Target, the head-to-tail adaptor: MINDTDKAVTLEFPDAETAYAGAPSVIGEIGWVAEQAALRPIGVQLGREFWLRKAAVLDRIALNEVAEYSAEVAEDAVQAAASAALRLIEFDEQNHNDSGRSGPGSLRFWDPIVGAGRRAYVRQQYLSWSLSQGS

Starting binder, a nanobody (VHH): QVKLEESGGGLVQAGGSLRLSCAASGRSGFSYLVGWFRQTPGKERELVAAISNRRGSTHYADSVKGRFTISRDNAKSTVYLQMNSLKPEDTAVYYCAAMYGITFDNYWGPGTQVTVSS

The two are predicted to dock like this:
């Protein structure tokens, strides 16, 4: 019973290594994000995949900077990752309307956790999305 | 809207050096990553270097590591790409772009041509 609960929590809160195991290179993802934003026709809005992959690559950059550099250097990257995560959450709220849901599959669950919880949402959503691409 | 202007391109012999500048004007906001891209005719645009805010955390494509250095002067709102040991395959139009922000200020301008003669 505890093992089943722990397994369910692990799948709903993947660590970054699990979430990004199949992700393309960081520099490739930076390039893709920039091209999508810059090359879109006037009036065409960016879709969920853009917001998700942008939030994911910024989360990966922040994790790398925390691991490899001083906390002062990583601060800007962490702020950027948290801001991108919030943008994805806002996109999903605007396009999903799930205000009645609760628990880790719900946008409302992530909203009060702020900062770190926002990036955890990105990891969960990226893993879910990437598995659906590989089906 | 932020306007990014590239400059510093030109004709240079193989083994030579150039420094490109990317100056921001207008609303410059918090741009956490600025990148240099290049494009040759008939090929897709390629990111060659990116720099994060302030402290200069950097990312490079393998094809330019050790030869190109990206740097940032926040007082001038300018990002530089120092290109050393240039090769003919570095010939391209070079563009800069801000890689992150809530309000997507990633314009592609006309870029700056770099031509490396053999």
């Amino acid at each position: 019973m505890i093992n089943d609960t722990d397994k369910a929590v692990t799948l709903e809160f993947p660590d970054a290594e699990t979430a990004y195991a199949g992700a393309p290179s960081v520099i490739g993802e930076i390039g893709w994000v920039a091209e999508q934003a810059a090359l879109r026709p006037i009036g065409v809005q960016l879709g969920r995949e853009f917001w998700l992959r942008k939030a994911a690559v910024l989360d990966r950059i922040a994790l790398n900077e925390v691991a490899e550099y001083s906390a002062e250097v990583a601060e800007d990257a962490v702020q950027a990752a948290a801001s991108a995560a919030l943008r994805l959450i806002e996109f999903d709220e605007q396009n999903h309307n799930d205000s009645g849901r609760s628990g880790p599959g719900s946008l409302r669950f992530w909203d009060p956790i702020v900062g770190a919880g926002r990036r955890a949402y990105v990891r969960q959503q990226y893993l879910s999305w990437s598995l659906s691409q590989g089906s | 809207q932020v306007k990014l202007e590239e400059s510093g391109g030109g004709l240079v012999q193989a083994g030579g050096s150039l420094r490109l500048s990317c100056a921001a004007s207008g609303r410059s906001g918090f741009s956490y990553l600025v990148g240099w891209f290049r494009q040759t005719p008939g090929k897709e645009r390629e990111l060659v270097a990116a720099i994060s805010n302030r402290r200069g955390s950097t990312h490079y494509a393998d094809s330019v590591k050790g030869r190109f250095t990206i740097s940032r002067d926040n007082a001038k709102s300018t990002v530089y790409l120092q290109m050393n040991s240039l090769k003919p395959e570095d010939t391209a139009v070079y563009y800069c772009a801000a890689m992150y922000g809530i309000t997507f200020d990633n314009y592609w301008g006309p870029g700056t041509q770099v031509t490396v003669s053999s």

The site is mostly helical, with hydrophobic target residues such as Ile27, Ile30, Ala34 and Leu58 alongside acidic ones such as Glu65 and Asp76. The nanobody meets it with all three CDR loops and with framework residues Phe37, Leu47 and Trp108. All structures and binding outcomes here are computed, not measured. Substitutions are always in the binder, and numbering runs sequentially along each chain, not by an antibody scheme.

The first variant has asparagine in place of Tyr32, a CDR1 residue lying against the target's Asp76 and Ala80. The predicted consequence is that binding worsens relative to the starting design. The variant cannot be placed reliably on the target, but a small polar amide may be a poor substitute for the ring's packing surface.

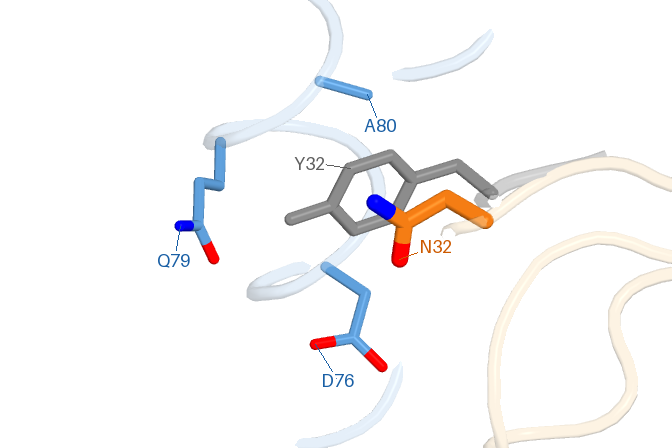
Asparagine (new, orange) in place of Tyr32 (old, gray), overlaid on the earlier pose, with target Asp76, Gln79 and Ala80 in blue. These views use one predicted model apiece and draw its polar contacts as dashes; the description keeps to bonds found in a majority of the models.

Next come threonine in place of Tyr32 and, in CDR3, tryptophan in place of Phe104 and methionine in place of Asn106. On the target, Tyr32 touches Asp76 and Ala80, Phe104 meets Phe50 and Lys54, and Asn106 grazes Ala34, Ala37 and Ala38. Introduce all three and predicted binding declines. No dependable pose emerges to show which is responsible.

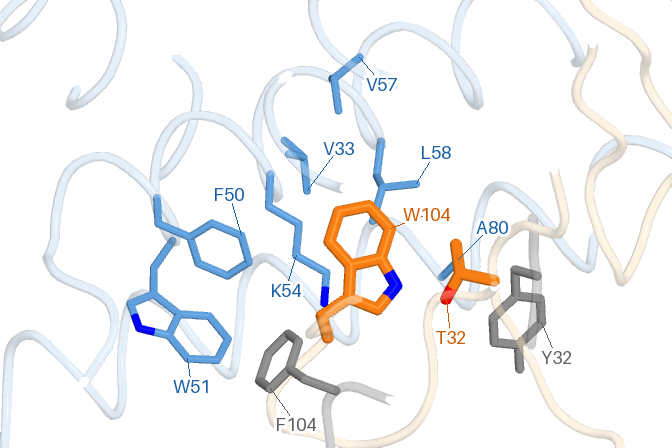
Tryptophan in place of Phe104 and threonine in place of Tyr32, overlaid on the earlier pose, with target Phe50, Lys54 and Ala80.

Asparagine in place of Gly56 alters a CDR2 position with no lasting target contact. Computed against the running best, the outcome is negative for binding. The pose is uncertain and contacts offer no explanation, though the loop may need glycine's backbone freedom.

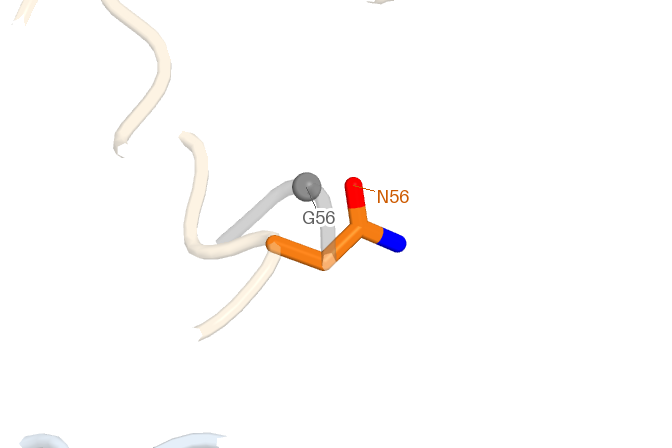
Asparagine in place of Gly56, overlaid on the earlier pose, with no target residue near enough to draw.

Another variant combines threonine in place of Leu33 (CDR1) with arginine in place of Met99 and threonine in place of Ile102 (both CDR3). Leu33 touches target Ile30, Met99 touches Ile30 and Ala34, and Ile102 brushes Ser83 and Arg87. Computationally, it binds less favorably than the running best. Its placement is unresolved, but polar and charged groups plausibly suit the hydrophobic surface around target Ile30 poorly.

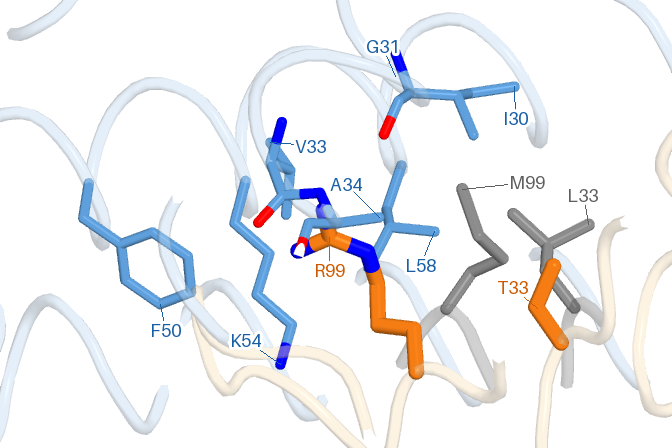
Arginine in place of Met99 and threonine in place of Leu33, overlaid on the earlier pose, with target Ile30 and Ala34.

Tyrosine in place of Met99 comes with tryptophan in place of Tyr100. The methionine rests on target Ile30 and Ala34, and its CDR3 neighbor on Lys54 and Leu58. The modelled consequence is weaker binding. Enlarging adjacent side chains could crowd the loop, although there is no trustworthy pose to check this against.

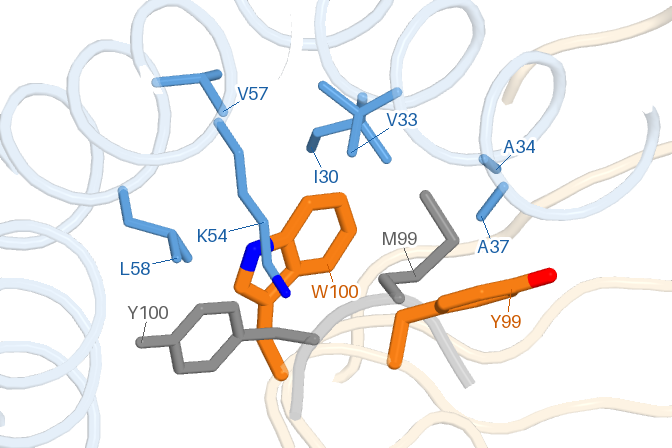
Tryptophan in place of Tyr100 and tyrosine in place of Met99, with target Ile30, Ala34, Lys54 and Leu58.

Leucine in place of Tyr32 and histidine in place of Tyr100 change the side chains that meet target Asp76 and Ala80, and Lys54 and Leu58, respectively. Make both substitutions and what you get is a decline in predicted binding. The new contacts are uncertain. The smaller, polar histidine may cover target Leu58 less well, but the two effects are not separated.

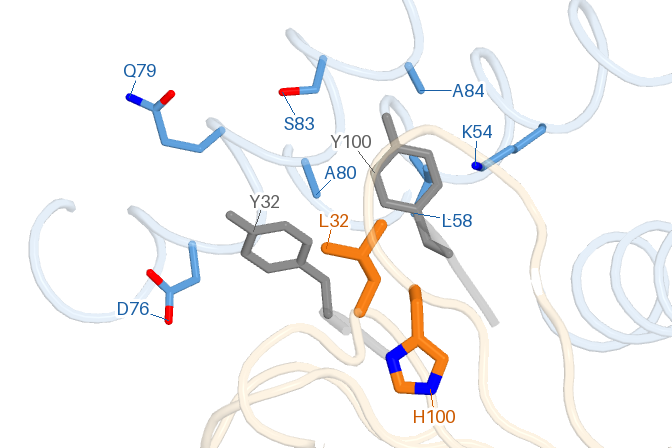
Leucine in place of Tyr32 and histidine in place of Tyr100, with target Lys54, Leu58, Asp76 and Ala80.

In CDR2, glycine in place of Ser57 and threonine in place of His59 join tryptophan in place of CDR3's Phe104. Ser57 hydrogen-bonds to target Glu65, His59 skims Ile27 and Ile61, and Phe104 contacts Phe50 and Lys54. Against the running best, still the starting design, the computed outcome is negative. No clear pose supports an explanation, though glycine necessarily gives up the serine hydroxyl.

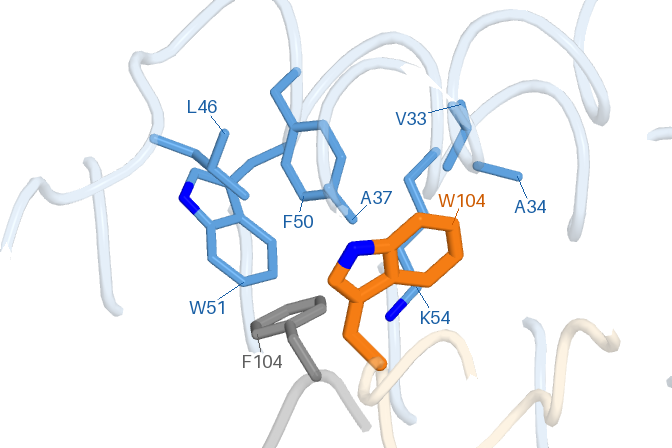
Tryptophan in place of Phe104, with target Phe50, Trp51 and Lys54.

Threonine in place of Ser52 is paired with tryptophan in place of Tyr100. The CDR2 serine only just reaches target Glu65, while the tyrosine lies on Lys54 and Leu58. Computationally, this variant binds far more favorably than the running best and replaces it. Thr52 hydrogen-bonds to target Glu65, Trp100 spreads across target Ile30, Val33, Lys54, Val57 and Leu58, and framework Arg45 now meets target Glu35. Threonine's branching may hold its hydroxyl toward the carboxylate, and the indole may bury more hydrophobic surface, but neither can be credited alone.

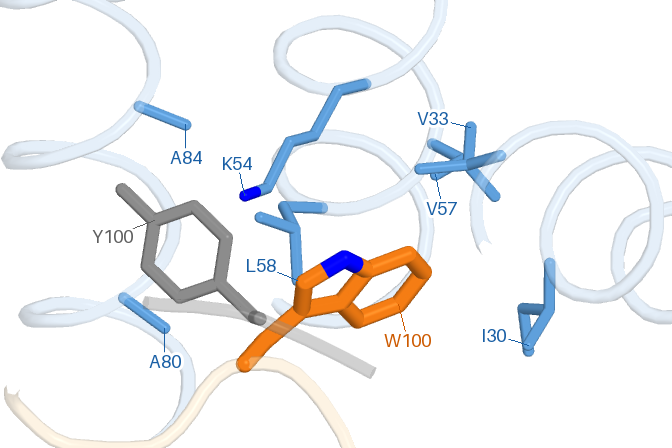
Tryptophan in place of Tyr100, with target Ile30, Val33, Lys54, Val57 and Leu58.

Methionine in place of Trp100 removes the indole from that same target patch. The predicted consequence is that binding roughly holds, and the running best keeps tryptophan. Met100 makes no steady target contact, so contacts do not explain the tie. It suggests that the indole's packing is dispensable and that Thr52 may have contributed to the preceding gain.

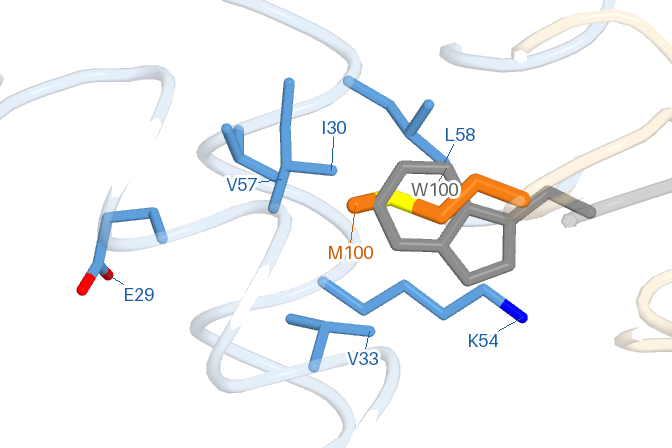
Methionine in place of Trp100, with target Ile30, Val33, Lys54, Val57 and Leu58.

The next variant carries threonine in place of Ser31, tryptophan in place of His59 and phenylalanine in place of Met99. Ser31, in CDR1, has no stable target partner, His59 now rests on target Val26, and Met99 on Ile30 and Ala34. Introduce these and predicted binding improves, so all three carry forward. Trp59 reaches target Val26, Ile27, Ile61 and Asn64, Phe99 keeps methionine's partners, and Thr31 still has none. Binder Phe104 also picks up target Trp51. Wider hydrophobic coverage by Trp59 is a plausible cause, though it is not isolated.

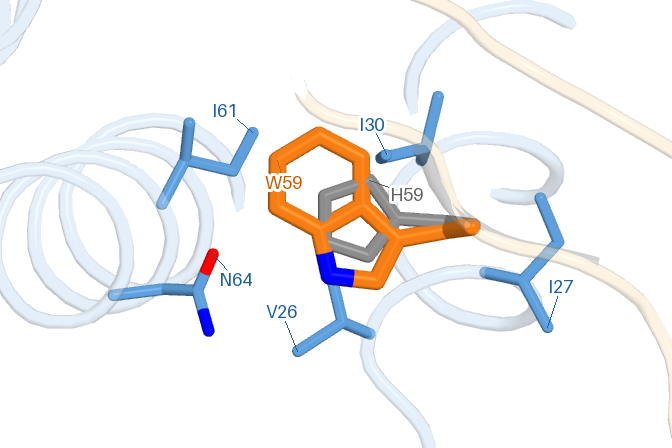
Tryptophan in place of His59, with target Val26, Ile27, Ile61 and Asn64.

Threonine in place of Ser28, a CDR1 residue without steady target contact, accompanies histidine in place of Trp59 and aspartate in place of Trp100. The tryptophans cover the target patches around Ile27 and Leu58, respectively. Computed against the running best, the result is negative for binding. His59 retains only target Val26 and Ile27, Asp100 and Thr28 have no lasting contacts, and binder Phe37 loses touch with target Glu35. Reduced coverage at 59 and a carboxylate near hydrophobic surface could both contribute.

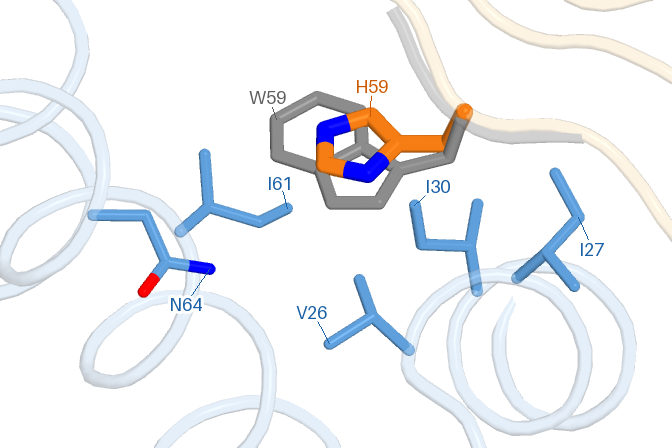
Histidine in place of Trp59, with target Val26, Ile27, Ile30, Ile61 and Asn64.

Tyrosine in place of Arg55 comes with glycine in place of Ser57 and phenylalanine in place of Trp100. Arg55, in CDR2, lies against target Tyr69 and Val73, Ser57 hydrogen-bonds to Glu65, and Trp100 covers the patch around Leu58. Computationally, the variant binds comparably to the running best, which stays. Tyr55 keeps target Val73, Gly57 merely grazes Glu65 and Tyr69, and Phe100 has no steady partner. The lost contacts may be worth little, unless the substitutions offset one another.

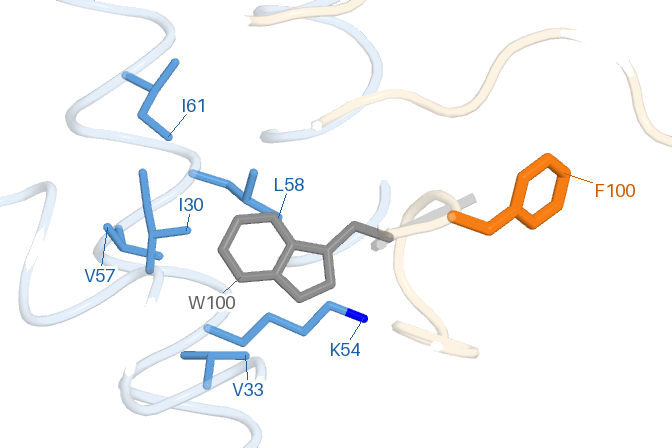
Phenylalanine in place of Trp100, with target Ile30, Val33, Lys54, Val57 and Leu58.

Leucine in place of Tyr32 now appears alone, at a point where the tyrosine touches target Leu58, Ile61, Ala77 and Ala80. The modelled consequence is that binding improves, making this the running best. Leu32 sits against target Asp76 and Ala77, binder Phe30 gains contact with Asp76, and binder Phe104 leaves target Trp51. A compact hydrophobic side chain may fit better than the ring while supplying nonpolar surface that asparagine lacks. Leucine's earlier setback may reflect the accompanying His100 or the different background.

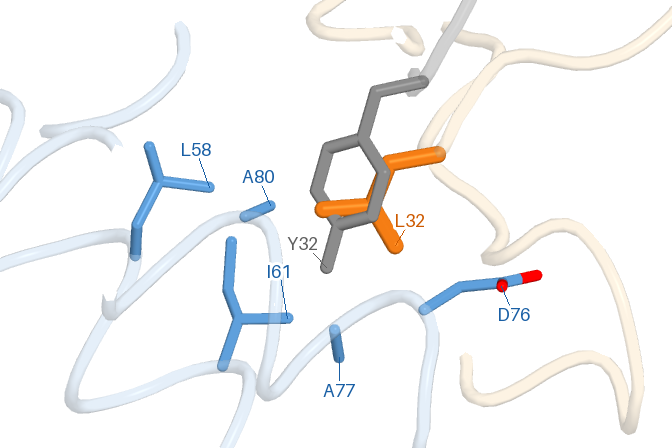
Leucine in place of Tyr32, with target Leu58, Ile61, Asp76, Ala77 and Ala80.

Histidine in place of Trp59 and methionine in place of Phe99 restore two starting residues. Trp59 covers target Val26, Ile27, Ile61 and Asn64, and Phe99 touches Ala34. Make both reversions and what you get is a large decline in predicted binding. His59 loses target Ile61 and Asn64, while Met99 keeps Ala34. Binder Thr52 shifts its packing from target Glu65 to Ile61, binder Asn53 gains a hydrogen bond to Glu65, and binder Ile102 meets target Ser83. The contacts point toward the missing indole, but Phe99 may matter too.

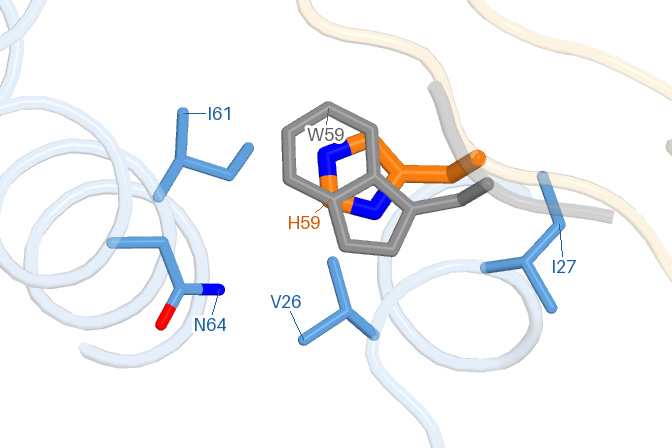
Histidine in place of Trp59, with target Val26, Ile27, Ile61 and Asn64.

Serine in place of Phe30 removes a CDR1 ring that leans on target Asp76. Computed against the running best, the outcome is about flat, and phenylalanine stays. Ser30 has no persistent target contact, suggesting that an aromatic ring against this carboxylate adds little.

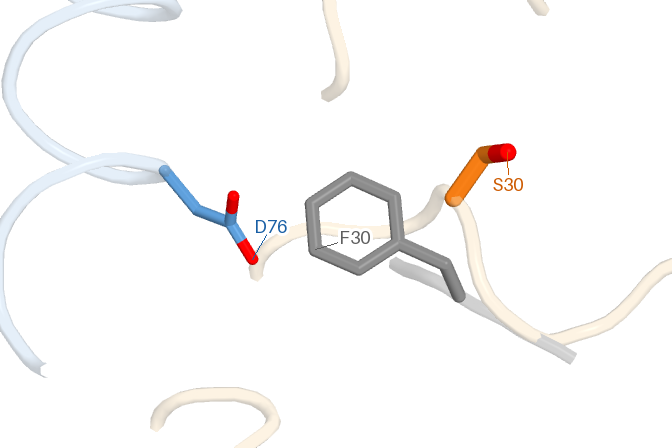
Serine in place of Phe30, with target Asp76.

The best design overall: QVKLEESGGGLVQAGGSLRLSCAASGRSGFTLLVGWFRQTPGKERELVAAITNRRGSTWYADSVKGRFTISRDNAKSTVYLQMNSLKPEDTAVYYCAAFWGITFDNYWGPGTQVTVSS

It differs from the start by carrying Thr31, Leu32, Thr52, Trp59, Phe99 and Trp100. It is predicted to bind far better than the starting design, with a confidently modelled interface.

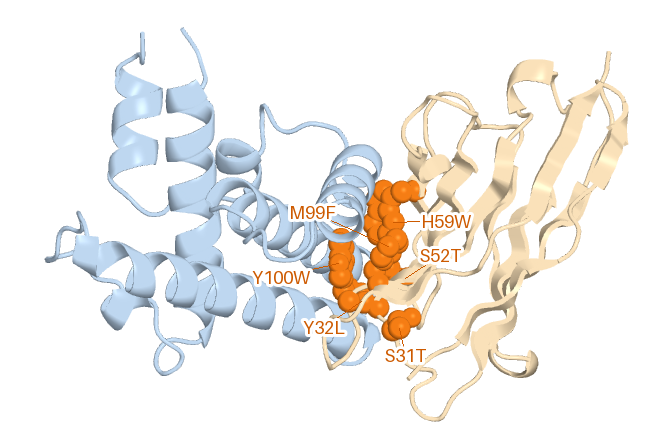
The whole final complex, with the target pale blue, the binder pale orange and side chains that differ from the start as orange spheres.

The predictions favor a binder that covers this target's hydrophobic helical surface and offers polar partners to its acidic residues. The preferred combination puts tryptophan at 59 over target Val26, Ile27 and Ile61, phenylalanine at 99 on Ala34, and leucine at 32 beside Asp76 and Ala77, with only the leucine's benefit isolated. Binder Leu33, Phe37 and Leu47 add nonpolar packing along the target's Ile27 to Ala34 stretch. On the polar side, binder Thr52 and Ser57 hydrogen-bond to target Glu65, Asn53 to Asp76, and Arg45 forms a salt bridge with Glu35.

Thr52 and Trp100 are strongly favored as a pair, yet with Thr52 present, position 100 also accepts methionine and, alongside other changes, phenylalanine. Binder positions 30, 55 and 57 appear tolerant as well. The predictions disfavor asparagine at 32 or 56 and the joint return to His59 and Met99. Polar or charged replacements at 33, 99 and 100 also look best avoided, though that evidence comes only from combined substitutions.